# Side-chain swaps in a minibinder against a fungal ATP/GTP-binding protein

A tyrosine on a target loop, offering both an aromatic ring and a hydroxyl, stands out in a site that mixes nonpolar side chains with acidic ones. The target is an ATP/GTP-binding protein from leotiomyceta, or possibly one domain of it, and the binder is a 63-residue minibinder with three helices.

Target sequence: MAAPEQQPSKPVIPDVLVPLLQRTEADPRPIVVMTCGIAGAGKSTLAKAIAASPHNFTRLSIDNILFSRHGLYGTDYPPSLLATYQDEADSIFHSETKSQLLEKINLVLDRAFYAKADRDEYRSLAEQAGARVVLVFLEASRDVLWRRIQQRKAAGRDADSALEIPEELLDSYLAGFERPVGEGEVVLQVA

Starting binder: GLDELIALLFEAFEQRDMKLANKIMRMYVKKHEEAIAKGAPKEEIEHYKDAVELLSLAALLFR

Structure prediction before any mutation:
Amino acid sequence: MAAPEQQPSKPVIPDVLVPLLQRTEADPRPIVVMTCGIAGAGKSTLAKAIAASPHNFTRLSIDNILFSRHGLYGTDYPPSLLATYQDEADSIFHSETKSQLLEKINLVLDRAFYAKADRDEYRSLAEQAGARVVLVFLEASRDVLWRRIQQRKAAGRDADSALEIPEELLDSYLAGFERPVGEGEVVLQVA
Amino acid sequence: GLDELIALLFEAFEQRDMKLANKIMRMYVKKHEEAIAKGAPKEEIEHYKDAVELLSLAALLFR
């Protein structure tokens, strides 16, 4: 018998989520997964894993909307257009969410969901359309965020000539992040 | 100056408002373009360019 072939790495859906991703006889409602977490927490990796799973999820990603329309920031469009393109992507994400909810399919909404008000809005949209919401909070420490920001600078643009992001700005971003509490969230710890 | 820019970003984060952050970014884009058009000193043009780049990095954190 030949040695077992090494299986390729697969995207990981944590075991705690797996039973929540299935429509059942007891609860046949379409499922809307909402990702939540700071930048670099792994929201898109999880959302892609869910979309690739056999649970028939469609992924809607605010970053992918922007990319598919305009390409890569810094390569395909300058900083001067980012704000306009982000507002456009936000509007499209909202209207596409509403449109896809009418299809009664499983959705994963891939964005930061930084503010509770945004989470409440999208939860309300999903529930009014007859879906049930699974809110997944990817909890990452300040050190994880700082490390990933430093990695982006090293991999990307002009690290030698631009202003550094002050640590105080990072701390303000983290202080403003409304982490879910009592929203039915599934908390995943990110290393 | 940079201090003013950081204060505006603190407000946008405190209000959890991506639209506010984008509005501030467009304001600085306009200031950069106006400085170029009027032939402002290189120092002023670079200031607004750096501000737009800092705002862009901060705005990416909302998504």
């Amino acid at each position: 018998m030949a040695a077992p072939e090494q299986q390729p790495s697969k995207p990981v859906i944590p075991d705690v989520l797996v039973p929540l991703l299935q429509r059942t006889e007891a609860d046949p409602r379409p499922i809307v997964v909402m990702t939540c977490g700071i930048a670099g927490a792994g929201k898109s990796t999880l959302a892609k894993a869910i979309a690739a799973s056999p649970h028939n999820f469609t992924r809607l990603s605010i970053d992918n909307i922007l990319f598919s329309r305009h390409g890569l920031y810094g390569t395909d469009y300058p900083p001067s257009l980012l704000a306009t393109y982000q507002d456009e992507a936000d509007s499209i994400f909202h209207s596409e969410t509403k449109s896809q909810l009418l299809e009664k399919i499983n959705l994963v909404l891939d964005r930061a969901f930084y503010a509770k008000a945004d989470r409440d809005e999208y939860r309300s949209l999903a529930e009014q359309a007859g879906a049930r919401v699974v809110l997944v909070f990817l909890e990452a420490s300040r050190d994880v965020l700082w490390r990933r920001i430093q990695q982006r600078k090293a991999a990307g643009r002009d690290a030698d000539s631009a202003l550094e992001i002050p640590e105080e700005l990072l701390d303000s971003y983290l202080a403003g992040f409304e982490r879910p509490v009592g929203e039915g969230e599934v908390v995943l710890q990110v290393a | 100056g940079l201090d003013e820019l950081i204060a505006l970003l603190f407000e946008a984060f405190e209000q959890r408002d991506m639209k506010l952050a984008n509005k501030i970014m467009r304001m600085y884009v306009k200031k950069h373009e106006e400085a170029i058009a009027k032939g402002a000193p290189k120092e002023e043009i670079e200031h607004y360019k750096d501000a737009v780049e800092l705002l862009s990095l901060a705005a990416l954190l909302f998504r």

All structures and binding changes here come from computation, not experiment. Each variant is built on the current lead, the best design so far, and compared with it.

## Phe10 to Lys

Phe10, on the binder's first helix, rests against target Glu168, Leu169 and Ser172. Does swapping it for Lys strengthen or weaken the complex?

It is predicted to strengthen it greatly, and the variant becomes the current lead. Lys10 keeps the Ser172 contact and forms a salt bridge with Glu168, while binder Ile6 and Leu54 take over at Leu169. Binder Arg16 loses its salt bridge to target Glu178. A positive charge probably suits the acidic neighbor better than a nonpolar ring does.

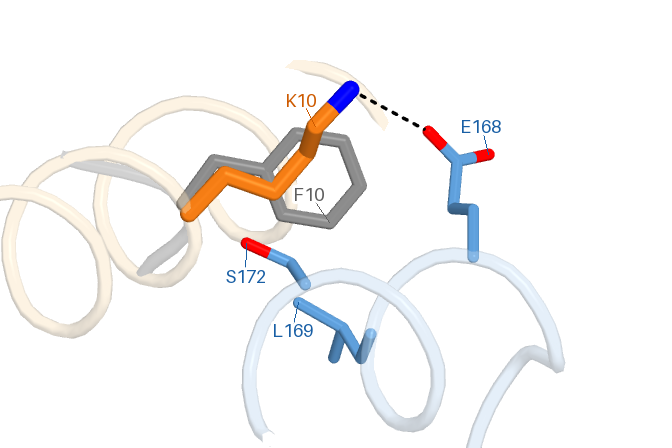
Phe10 to Lys beside target Glu168, Leu169 and Ser172, with the old side chain gray, the new one orange and target residues blue. Each close-up shows one of several predicted models, with close polar atoms joined by dashes; the text goes by what most predictions agree on, which may be fewer bonds.

## Asn22 to Gln

On the second helix, binder Asn22 touches target Ala83 and hydrogen-bonds to Gln86 and Asp87. What does lengthening it to Gln do to binding?

It impairs predicted binding, so Asn22 stays. Gln22 still touches Ala83 and Asp87, but the hydrogen bonds disappear, as does the one from binder Arg63 to target Gln86. The extra methylene likely carries the amide out of position.

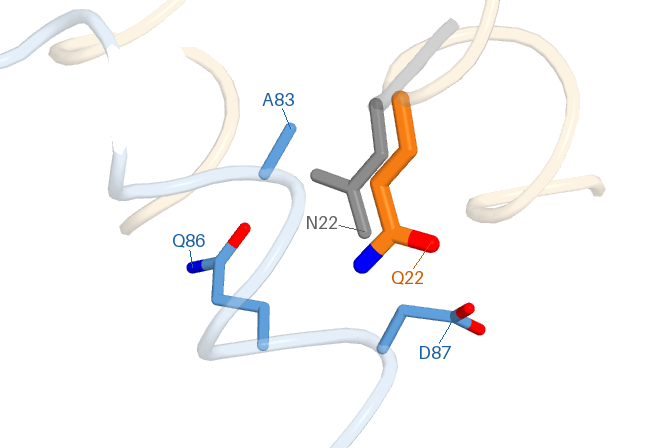
Asn22 to Gln with target Ala83, Gln86 and Asp87.

## Leu54 to Trp and Ser56 to Trp

On the third helix, binder Leu54 lies against target Ile165, Pro166 and Leu169, while binder Ser56 hydrogen-bonds to target Tyr73. Is a variant with Trp at both positions predicted to strengthen or weaken binding?

It is predicted to weaken it sharply and is set aside. Trp54 gains target Leu163 and a hydrogen bond to the Glu164 backbone but leaves Leu169. Trp56 meets target Tyr73 and Leu82 without serine's hydrogen bond. The rings may be too bulky, though their effects cannot be separated.

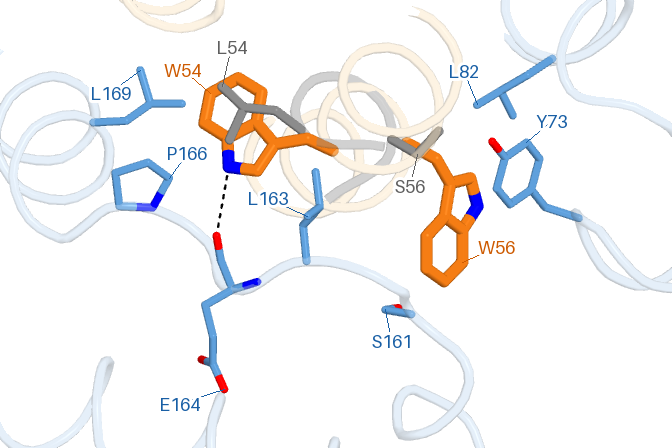
Leu54 to Trp and Ser56 to Trp near target Tyr73, Leu82, Leu163, Glu164 and Pro166.

## Ser56 to Trp and Phe62 to Ile

Binder Ser56 bonds to target Tyr73, and binder Phe62, late in the third helix, leans on target Tyr114. Would a variant with Trp56 and Ile62 improve on the current lead?

No, it is a predicted setback. Trp56 again trades its hydrogen bond for packing, Ile62 has no steady partner, and binder Asn22 and Arg63 lose their hydrogen bonds to target Gln86. Either swap could be responsible, and neither is kept.

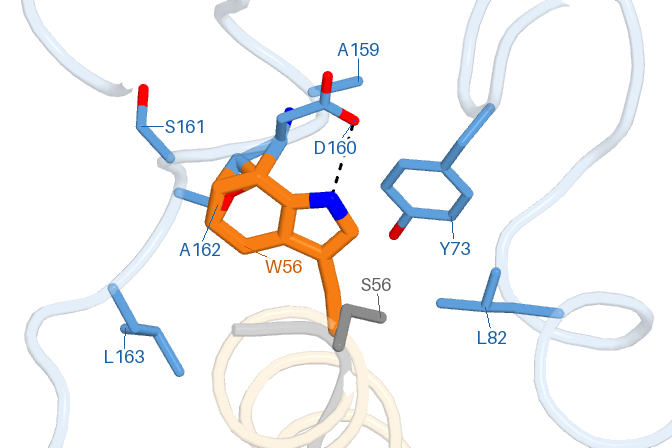
Ser56 to Trp near target Tyr73, Leu82, Ser161 and Leu163.

## Phe13 to Tyr

Binder Phe13, on the first helix, nestles against target Leu169, Ser172 and Tyr173. Should the Tyr variant be considered a downgrade?

Yes, it is a computed downgrade, and Phe13 stays. Tyr13 touches the same residues, but binder Lys10 loses its salt bridge, and binder Ile6 and Leu54 leave target Leu169. Accommodating the hydroxyl may shift the neighboring interface.

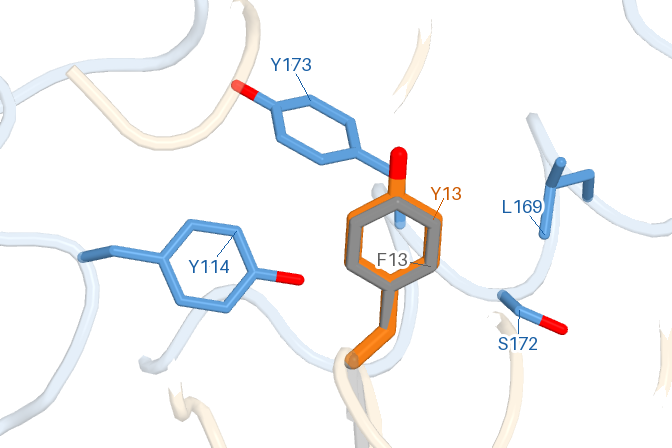
Phe13 to Tyr among target Tyr114, Leu169, Ser172 and Tyr173.

## Phe13 to His and Glu33 to Ser

Binder Phe13 covers target Leu169, Ser172 and Tyr173, whereas Glu33, on the binder's second helix, only grazes target Ser80. Do His13 and Ser33 together strengthen or weaken the complex?

They are predicted to weaken it severely and are dropped. The variant cannot be placed reliably on the target, so its contacts are unknown. The smaller, more polar ring at position 13 is a plausible cause, but it is not tested alone.

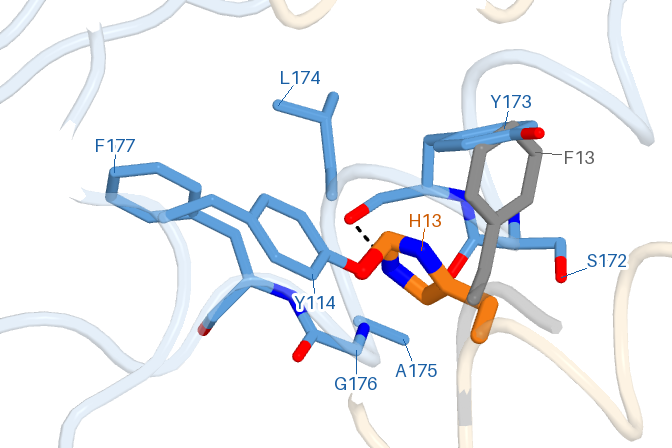
Phe13 to His near target Tyr114, Ser172, Tyr173 and Gly176.

## Arg63 to Phe

The binder's terminal Arg63 touches target Leu66, forms a salt bridge with target Asp63, and hydrogen-bonds to Gln86 and the Ala112 backbone. How does Phe here affect binding?

It leaves predicted binding about unchanged, and the current lead stands. Phe63 keeps the backbone-to-backbone bond and lies against target Ile62, Asp63, Leu66, Gln86 and Ala89. Broader packing, with relief from the nearby positive charge of target Arg152, may offset the lost polar bonds.

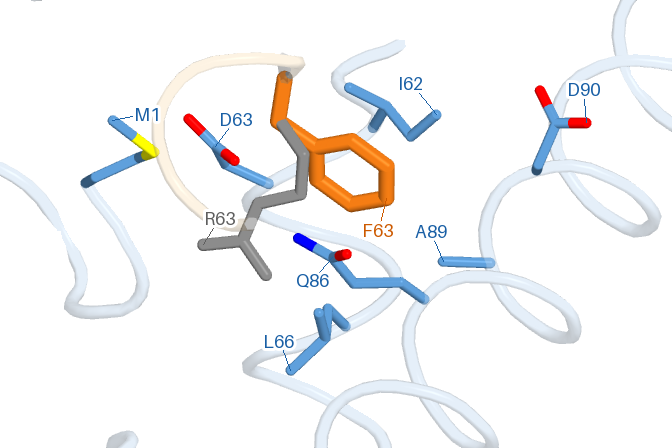
Arg63 to Phe with target Ile62, Asp63, Leu66, Gln86 and Ala89.

## Met25 to Ile

Binder Met25, on the second helix, contacts target Leu82 and Ala83. Is the Ile variant predicted to strengthen or weaken binding?

It is predicted to strengthen it and becomes the current lead. Ile25 touches only Ala83, but binder Val52 now reaches target Ser80, binder Glu53 meets target Pro79, and binder Ser56 hydrogen-bonds to that proline's backbone. The shorter side chain probably lets the third helix settle closer.

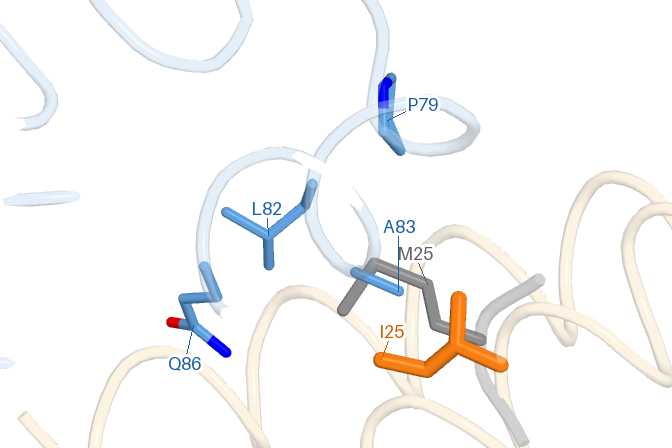
Met25 to Ile beside target Pro79, Leu82, Ala83 and Gln86.

## Val29 to Ala

One turn along, binder Val29 sits against target Ser80. Would exchanging the current lead for the Ala variant be an improvement?

No, the prediction is a step back. Ala29 still touches Ser80, but binder Arg26 loses a hydrogen bond to the target's Ala83 backbone, and binder Ser56 loses packing against target Pro79 and Leu82. Valine's bulk may brace this region.

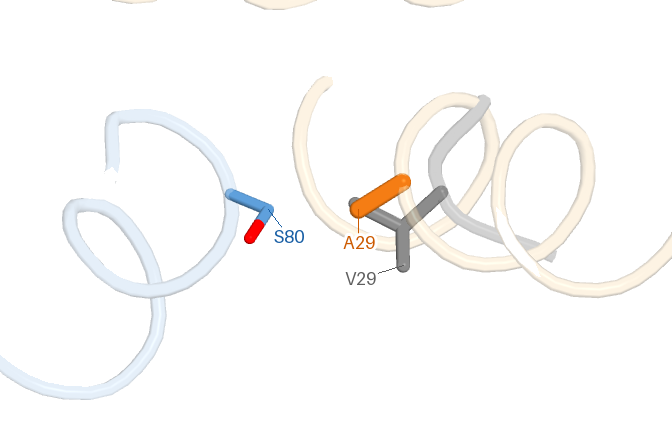
Val29 to Ala next to target Ser80.

## Val29 to Gln

Binder Val29, still in place against target Ser80, now becomes the longer, polar Gln. Does this variant count as a downgrade?

Yes, a large predicted one, so Val29 remains. No dependable bound arrangement emerges to explain it. Together with the Ala result, this suggests a space suited to a compact, branched, nonpolar side chain.

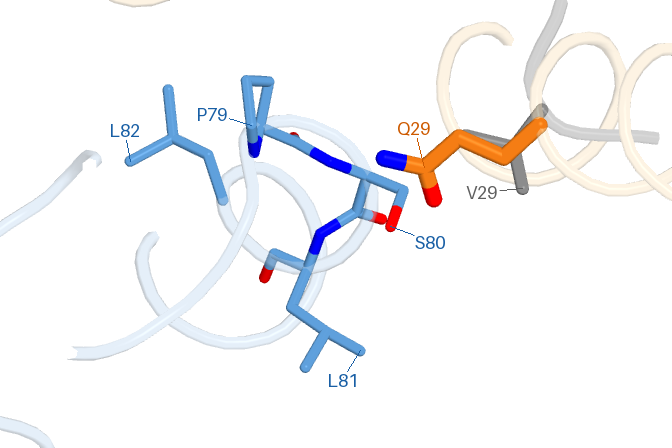
Val29 to Gln, overlaid on the earlier design's pose, near target Pro79, Ser80, Leu81 and Leu82.

## Val52 to Ser and Leu60 to Asn

On the third helix, binder Val52 contacts target Pro79 and Ser80, and binder Leu60 contacts target Tyr73 and Leu82. Do Ser52 and Asn60 strengthen or weaken the complex?

They weaken the modelled complex greatly and are not kept. The binder's position becomes uncertain. Polar side chains likely cover this largely nonpolar patch poorly, although neither swap can be blamed individually.

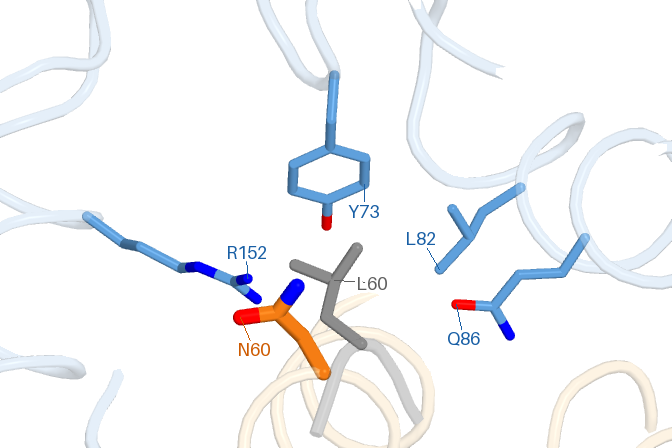
Leu60 to Asn, overlaid on the earlier design's pose, near target Tyr73, Leu82, Gln86 and Arg152.

## Leu2 to Phe and Asp17 to Ser

Neither Leu2, on the binder's first helix, nor Asp17, in the following loop, touches the target steadily. What do Phe2 and Ser17 do to binding?

They enhance predicted binding, and both enter the current lead. Phe2 reaches target Leu163, while Ser17 still has no steady partner. The new nonpolar contact may help, as may removing a negative charge near an acidic surface, but the credit cannot be divided.

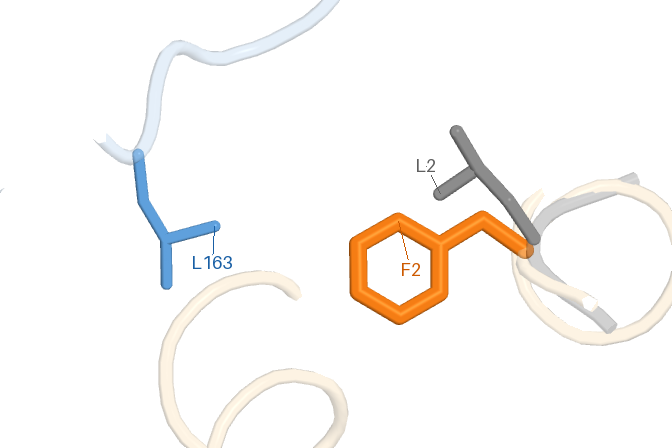
Leu2 to Phe beside target Leu163.

## Leu57 to Ala

Binder Leu57, on the third helix, rests on target Ile165. Is the Ala variant expected to bind more strongly or more weakly?

Neither; predicted binding stays about the same, and Leu57 is retained. Ala57 still touches Ile165, though binder Glu53 leaves target Leu163. Leucine's extra carbons apparently contribute little here.

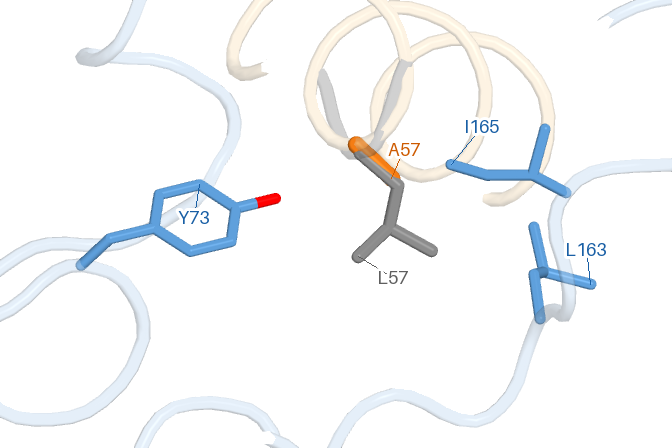
Leu57 to Ala with target Tyr73, Leu163 and Ile165.

## Leu61 to Ala

A turn further on, binder Leu61 presses against target Tyr173 and hydrogen-bonds to it through its own backbone. Would adopting the Ala variant improve the binder?

No, it is a major predicted setback. Ala61 touches target Tyr114 and Tyr173, and the backbone bond passes to binder Leu57. Meanwhile, binder Ile6 and Lys10 lose target Leu169 and Glu168, respectively. Leucine's bulk may hold the binder in a position that lets the first helix engage.

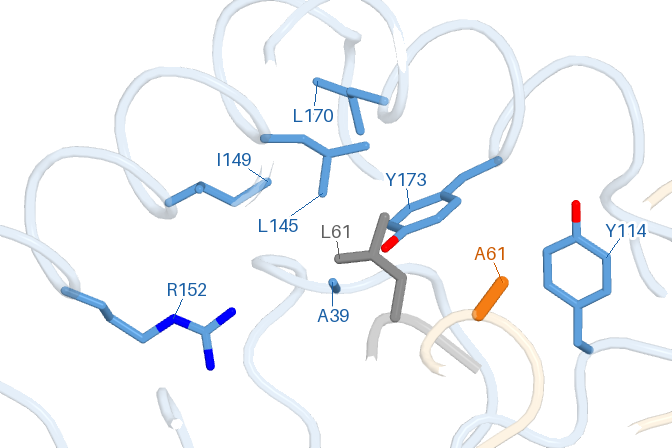
Leu61 to Ala among target Ala39, Tyr114, Leu145, Leu170 and Tyr173.

## Met18 to Tyr

Binder Met18, early in the second helix, lies along target Gln86 and Asp90. Should the Tyr variant be regarded as a downgrade from the current lead?

Yes, it is computed to be a steep one. Tyr18 merely brushes target Arg111, and binder Arg63 loses its contact with target Leu66 and its hydrogen bond to Gln86. A rigid ring probably cannot follow the path of flexible methionine.

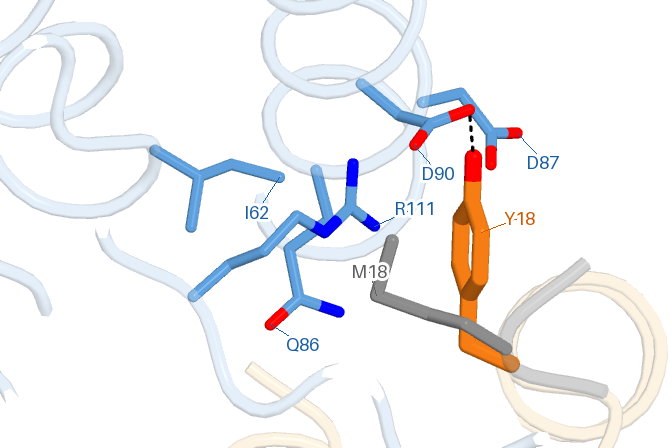
Met18 to Tyr near target Ile62, Gln86, Asp87, Asp90 and Arg111.

## Phe13 to Val and Arg16 to His

Binder Phe13 now touches target Ser172 and Tyr173. The binder's loop residue Arg16 spans target Tyr114, Ala115, Gly176 and Glu178, hydrogen-bonding to the Gly176 backbone. Do Val13 and His16 strengthen or weaken the complex?

They are predicted to weaken it greatly and are dropped. Val13 touches only Tyr173. His16 keeps the hydrogen bond and Glu178 but loses Tyr114 and Ala115, and binder Leu61 no longer bonds to target Tyr173. Shorter reach at either position, or both, could explain the result.

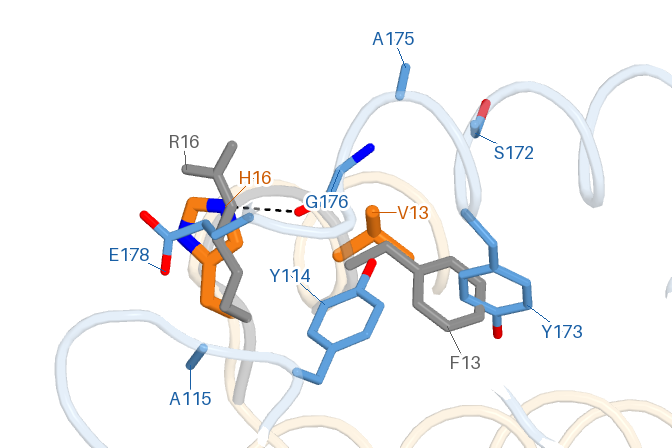
Phe13 to Val and Arg16 to His with target Tyr114, Ala115, Ser172, Tyr173, Gly176 and Glu178.

## The resulting design

The best design overall carries Leu2 to Phe, Phe10 to Lys, Asp17 to Ser and Met25 to Ile. It is predicted to bind far better than the start, with a confidently modelled interface.

Final binder: GFDELIALLKEAFEQRSMKLANKIIRMYVKKHEEAIAKGAPKEEIEHYKDAVELLSLAALLFR

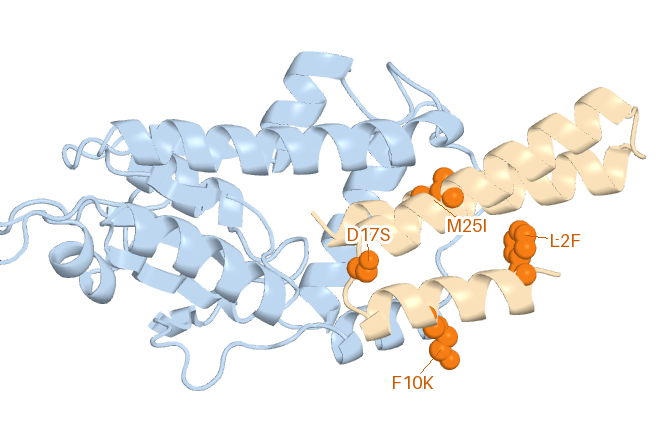
The final complex, with the target pale blue, the binder pale orange and side chains that differ from the start as orange spheres.

## What this target wants from a binder

On the binder's first helix, the predictions favor a positive Lys10 opposite target Glu168 and the unsubstituted ring of Phe13 against target Tyr173. Binder Phe2 and Ser17 are favored as a pair. On the second helix, they favor flexible Met18, the short amide of Asn22 at target Gln86 and Asp87, and compact, branched side chains at binder positions 25 and 29.

On the third helix, they favor a full-sized Leu61 against target Tyr173. Paired swaps suggest, less firmly, keeping binder Val52, Leu54, Leu60 and Phe62 nonpolar and similarly shaped, Ser56 small and the loop's Arg16 long. Position 57 tolerates Ala, and position 63 tolerates Phe.

The predictions argue against polar rings at binder positions 13 and 18, Gln at 22 or 29, Ala at 29 or 61, and combinations that put tryptophans or small polar residues on the third helix's contact face.